A binder for this site on the DUF2384 domain-containing protein from Saprospiraceae bacterium faces a mixed chemical problem. The target's helices present aliphatic and aromatic side chains among acidic and basic ones, so the binder has to cover nonpolar surface while leaving charged groups either in water or with a suitable partner.

Target sequence: MQNPINYSIKSEPLLWVIHDPSAVYEGDIISSIRKGITRRQFMAFVKEVKQSVSALAEVIPASYSSLTKKDRYDKATSERMVELAEVFAQGSEVFGDVTKFNSWLESTSQPLGGVTPFSLLDTSIGISLVKDELGNIDHGIIA

Starting minibinder, 63 residues: SSPLLEKAGIELSEMGADEKKIEKAKKVMEGDDDDDDDDDDDDDEVDEIVGRIFMLMMYIAMR

Co-folded model of the target and the binder:
Amino acid sequence: MQNPINYSIKSEPLLWVIHDPSAVYEGDIISSIRKGITRRQFMAFVKEVKQSVSALAEVIPASYSSLTKKDRYDKATSERMVELAEVFAQGSEVFGDVTKFNSWLESTSQPLGGVTPFSLLDTSIGISLVKDELGNIDHGIIA
Amino acid sequence: SSPLLEKAGIELSEMGADEKKIEKAKKVMEGDDDDDDDDDDDDDEVDEIVGRIFMLMMYIAMR
Repeated sequence: MQNPINYSIKSEPLLWVIHDPSAVYEGDIISSIRKGITRRQFMAFVKEVKQSVSALAEVIPASYSSLTKKDRYDKATSERMVELAEVFAQGSEVFGDVTKFNSWLESTSQPLGGVTPFSLLDTSIGISLVKDELGNIDHGIIA
Repeated sequence: SSPLLEKAGIELSEMGADEKKIEKAKKVMEGDDDDDDDDDDDDDEVDEIVGRIFMLMMYIAMR
């Protein structure tokens, strides 16, 4: 039985989320990474977030040629794609639409040390920093 | 089949997406050989739904 999941930023108490074991959802994601993300899935994601394959190739551990030729990606590539999908989902919600989030990704961010947030997406640590900054922005919106 | 995928599909149906297109998109998300090649009349609408499912699954699972 699945418990409600918060679609809105910060609208549900953490108690409800904590009492719903999300291990089932994490298992789905882990299985998808191990099976490998497919090219059709990736291209649909690229279109949804209004990016280009060439831009995302800069932060995905795969060549542009590999991204456009392979039908199914290896585990490292697939894991990065899932990490990026999480960032874009969070950022789209925080900014209200993905176009505004993309603009923020390309703008120099002083809280992130004077770099573009996009430039940090090439490592899991950089991705964590971007997600933390999205949380900070979201907190200020509510306050 | 996957609980996360089913949840994302239900949410899209409630948002008004076409149920037949959702079912096609869910098969694409499962990664079966159907992800390439059939006659596609699938089409841009199915791929749009695939992208939305992908994002919604991440939002549901990571929040």

The structures and binding effects here come from a structure prediction model, so they are presumably sensible estimates, but none is a measurement.

The binder has three helices, with a long acidic loop between the second and third. Helix 3 supplies most of the starting interface. Each round edits the current lead, the best design so far.

## Round 1: M58L

Binder M58, in helix 3, lies against target I29, A85 and E86. With leucine here, predicted binding is reduced, and the starting design remains the current lead. The variant has no reliable placement on the target, so its contacts cannot be read. Both residues are nonpolar, which suggests a matter of shape: branched leucine may not fit where slender, flexible methionine does.

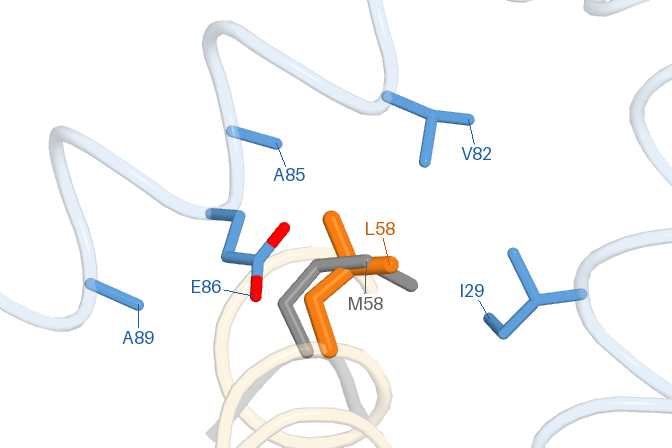
M58L beside target I29, V82, A85, E86 and A89, with the old side chain gray, the new one orange and target residues blue. Throughout, dashed lines are the polar contacts of just the one model drawn; the description keeps to bonds found in a majority of the models.

## Round 2: V46A

Binder V46, also in helix 3, only grazes target R40. Trimming it to alanine leaves predicted binding essentially unchanged, and the edit is not kept. The binder shifts its position, and A46 makes no lasting contact. The valine probably contributes little.

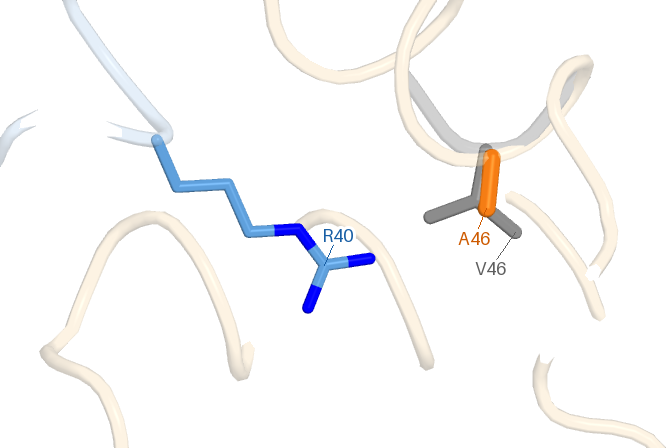
V46A shown with target R40.

## Round 3: G31D

In the binder's loop, G31 makes a backbone hydrogen bond to target R72. Aspartate improves predicted binding, and G31D enters the current lead.

D31 forms a salt bridge with that arginine. The binder also shifts: its K7 now meets target Y25 and its M29 rests on target Q41, while its V28 loses a backbone hydrogen bond to the same glutamine. The gain may come from negative charge near the arginine, or from a loop that is less flexible without glycine.

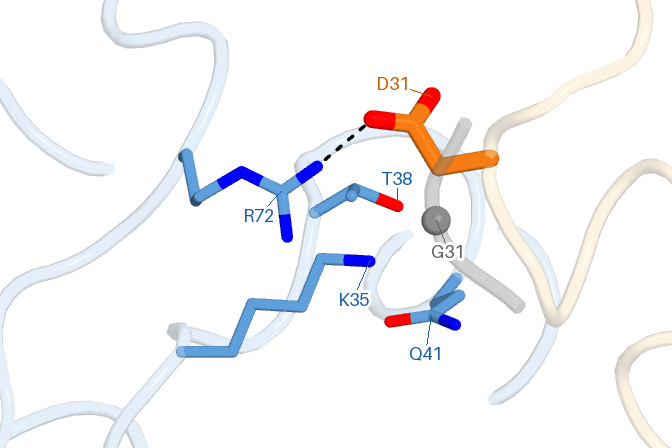
G31D among target K35, T38, Q41 and R72.

## Round 4: R52N

Binder R52, in helix 3, rests against target E48. Changing it to asparagine greatly reduces predicted binding, so arginine stays. No trustworthy bound arrangement emerges. A short, neutral amide presumably loses both the reach of arginine and its attraction to the glutamate.

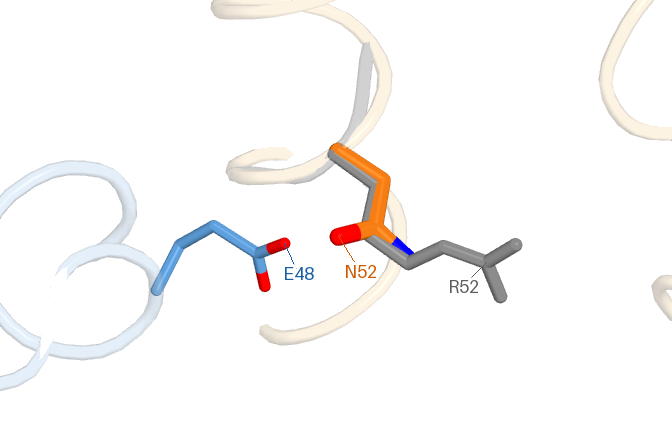
R52N laid onto the earlier design's pose, with target E48.

## Round 5: L4E

In helix 1, binder L4 sits against target Y25, D28 and I29, and makes a backbone hydrogen bond to the aspartate. Predicted binding is sharply reduced with glutamate, and the edit is dropped. The binder can no longer be placed with confidence. A likely cost is putting a carboxylate against nonpolar side chains and beside another negative charge.

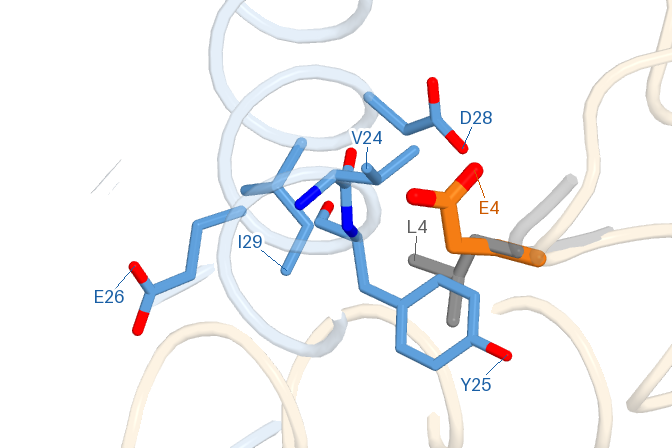
L4E laid onto the earlier design's pose, with target V24, Y25, E26, D28 and I29.

## Round 6: D31E

This edit adds a methylene to binder D31, the salt-bridge partner of target R72. Predicted binding is about the same, and the current lead keeps aspartate. E31 makes a backbone hydrogen bond to the arginine in place of the salt bridge. That particular ion pair therefore seems dispensable, and the advantage over glycine may lie in general charge attraction or backbone behavior.

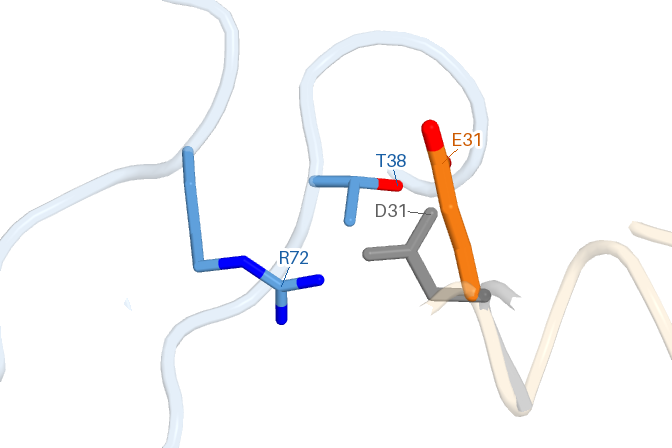
D31E next to target T38 and R72.

## Round 7: M62Y

Near the end of helix 3, binder M62 touches target E86. Tyrosine makes no appreciable difference to predicted binding and is not carried forward. The ring keeps that contact and also reaches target I29. The position appears to have spare room, but touching more of the target does not necessarily bring a net gain.

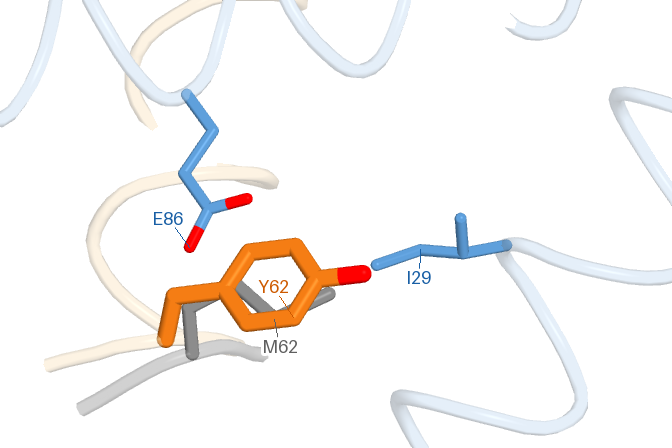
M62Y with target I29 and E86.

## Round 8: L4Y

Binder L4, which contacts target Y25, D28 and I29, now becomes aromatic. The result is a large reduction in predicted binding, and leucine is retained. The variant's placement is too uncertain to give contacts. Since uncharged tyrosine and charged glutamate both fare poorly, the position probably calls for a compact, fully nonpolar side chain.

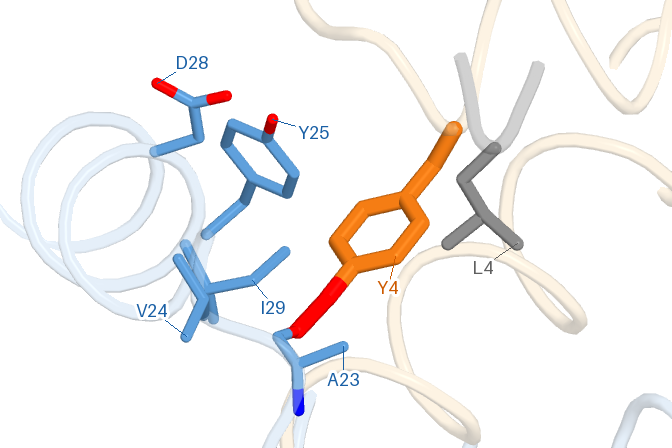
L4Y among target A23, V24, Y25, D28 and I29.

## Round 9: V28Y

Binder V28, in helix 2, leans on target R40. Tyrosine reduces predicted binding, leaving the current lead as it is. There is no dependable complex to inspect, but the large ring may be hard to accommodate where valine holds the helix close to the target.

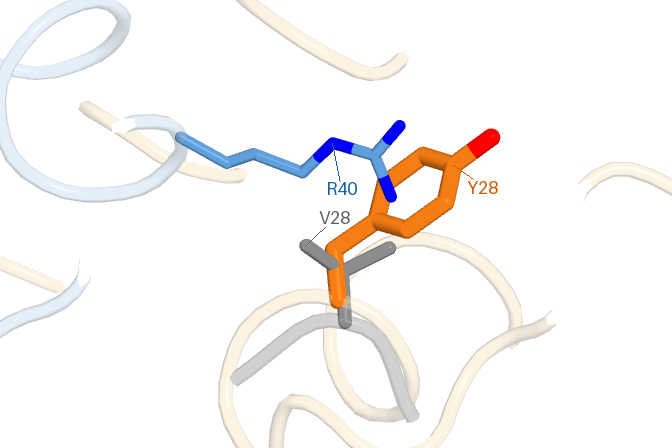
V28Y beside target R40.

## Round 10: Y59Q

In the current lead, Y59 of helix 3 lies against target E93. Predicted binding is improved with glutamine, and Y59Q is carried forward. Q59 contacts target A89 instead. A slimmer, flexible side chain may settle more easily against this target helix, although the exchange of contacts alone does not explain the gain.

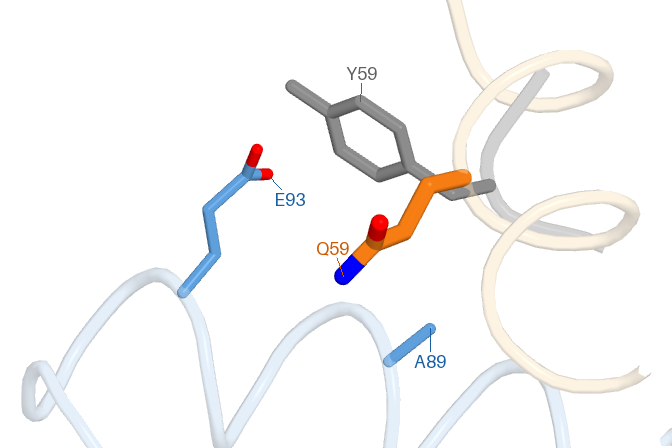
Y59Q with target A89 and E93.

## Round 11: A61Y

Binder A61, in helix 3, makes only glancing contact with target S22, Y25 and I29. Replacing it with tyrosine improves predicted binding, and this variant becomes the current lead.

Y61 lies against target Y25, E26, I29 and E86. Elsewhere, binder V28 regains its backbone hydrogen bond to target Q41, and binder F54 loses contact with target I37. The ring plausibly fills space that alanine leaves empty, covering nonpolar surface while its hydroxyl tolerates the acidic neighbors.

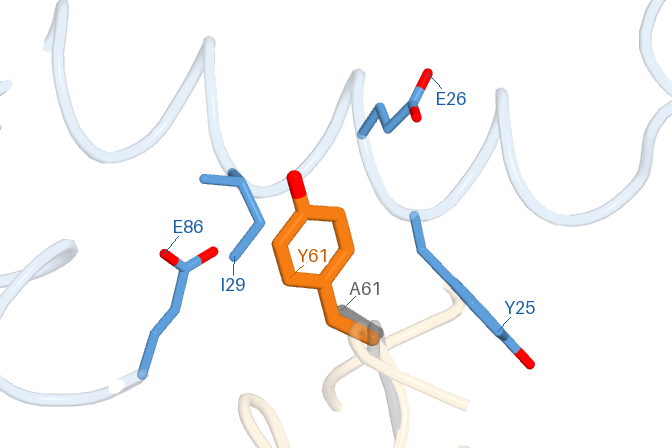
A61Y among target Y25, E26, I29 and E86.

## Round 12: G51H

Binder G51, in helix 3, just brushes target A44, F45 and E48. With histidine, predicted binding is greatly reduced, so glycine remains. The prediction finds no convincing way to seat the variant. Sparse contact at a glycine can mean that two helices approach too closely for a large side chain, and an imidazole ring here would probably push them apart.

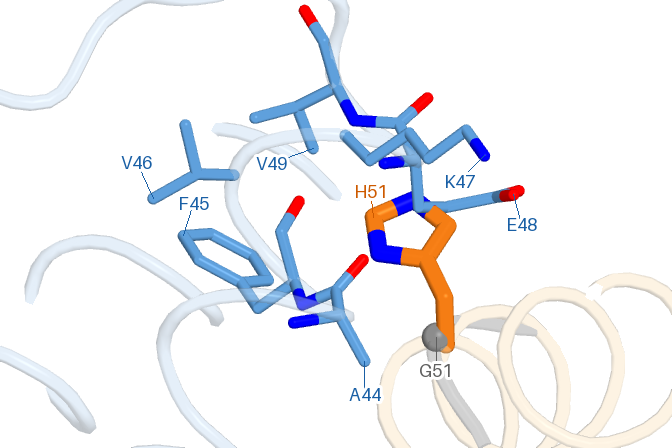
G51H laid onto the earlier design's pose, with target A44, F45, V46, K47, E48 and V49.

## Round 13: D36E

Binder D36 lies in the acidic loop and has no persistent target contact. Glutamate leaves predicted binding effectively unchanged and is not adopted. E36 finds no steady partner either, and a neutral result is reasonable for a conservative edit away from the interface. Elsewhere, binder D43 loses a salt bridge to target R40 and binder Y61 loses contact with target Y25, at no evident cost.

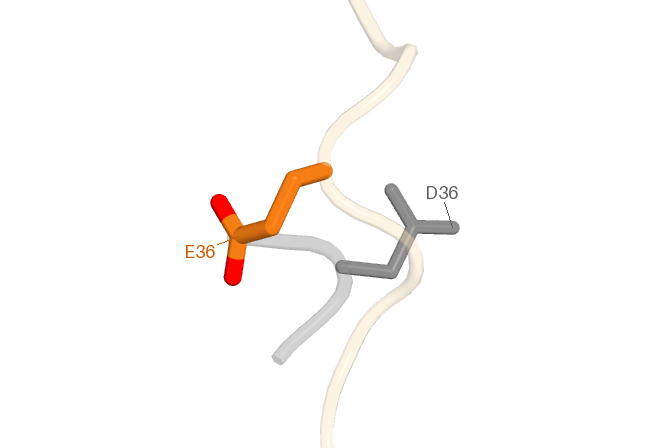
D36E, with no target residue near enough to be drawn.

## Round 14: M55W

Binder M55, in helix 3, nestles among target F45, V49, F88 and A89. Tryptophan strongly reduces predicted binding, and the edit is discarded. No bound position can be assigned reliably. This patch is nonpolar, but a rigid indole is probably too bulky for a space that methionine can bend to fit.

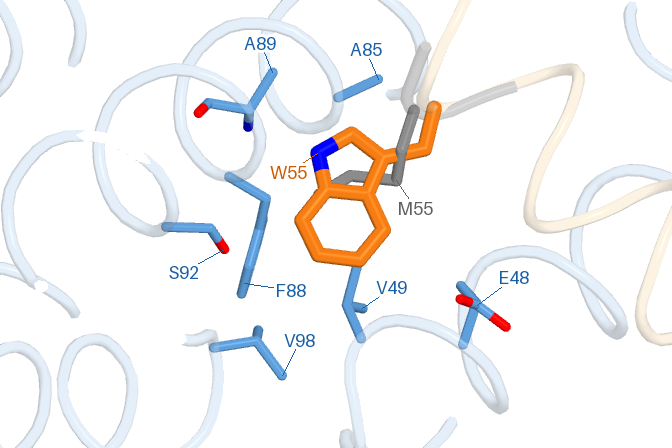
M55W with target E48, V49, A85, F88, A89, S92 and V98.

## Round 15: S2P/D47V/V50T/M62Q

Four binder residues change together. S2, just before helix 1, hydrogen-bonds to target D28. In helix 3, D47 forms a salt bridge with target R40, V50 touches target A44, and M62 rests on target E86 and Q90. Predicted binding is improved, and all four edits join the current lead.

P2 only skims target D28, while V47 and T50 both contact target A44. Q62 lies against target E86 and hydrogen-bonds to its backbone. The salt bridges from binder positions 43 and 47 to target R40 are gone. New nonpolar contact and the new hydrogen bond may outweigh the lost polar interactions, but no single edit can be given the credit.

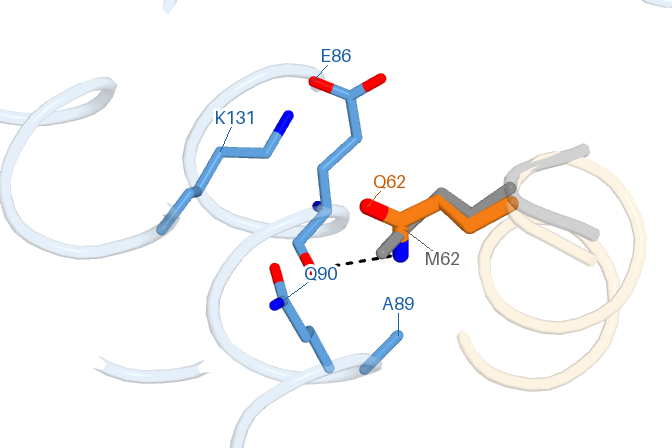
M62Q with target E86, A89, Q90 and K131.

## Round 16: I60W

Binder I60, in helix 3, sits against target Y25. Predicted binding is much reduced with tryptophan, so isoleucine is kept. W60 holds no stable target contact. Binder L4 also loses its contacts with target D28 and I29, including the backbone hydrogen bond. The larger ring may disturb how helices 1 and 3 meet the target together.

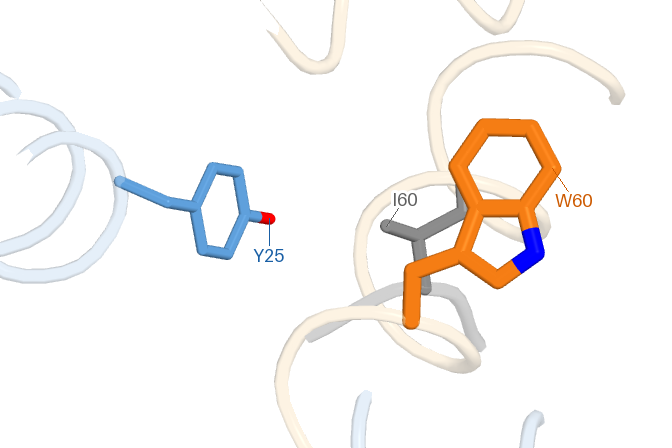
I60W beside target Y25.

## The final design

The best design is the one from round 15, which carries S2P/G31D/D47V/V50T/Y59Q/A61Y/M62Q. Its predicted binding is greatly improved over the start, and its interface is modelled with confidence.

Final sequence: SPPLLEKAGIELSEMGADEKKIEKAKKVMEDDDDDDDDDDDDDDEVVEITGRIFMLMMQIYQR

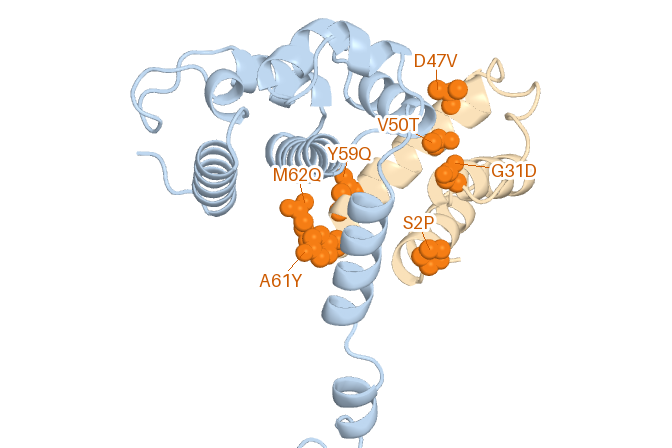
The whole final complex, with the target pale blue, the binder pale orange and side chains that differ from the start as orange spheres.

## What this target wants

The predictions favor a nonpolar face on binder helix 3, where F54, M55 and M58 together cover target I29, F45, V49, A85, F88 and A89. Flexible methionine is preferred to tryptophan at binder position 55 and to leucine at 58. Around target Y25 and I29, they favor aliphatic L4 and I60 on the binder, with tyrosine at 61.

Among the binder's polar positions, the predictions favor an acidic residue at 31 near target R72, glutamine over tyrosine at 59, and arginine over asparagine at 52, although R52 is not among the final design's main contacts. P2, V47, T50 and Q62 are supported only as a set.

The changes to avoid are an acid at binder position 4 and bulky rings at 4, 28, 51, 55 and 60. Of the rings introduced, only the one at 61 improves predicted binding, apparently because there is room for it to fill.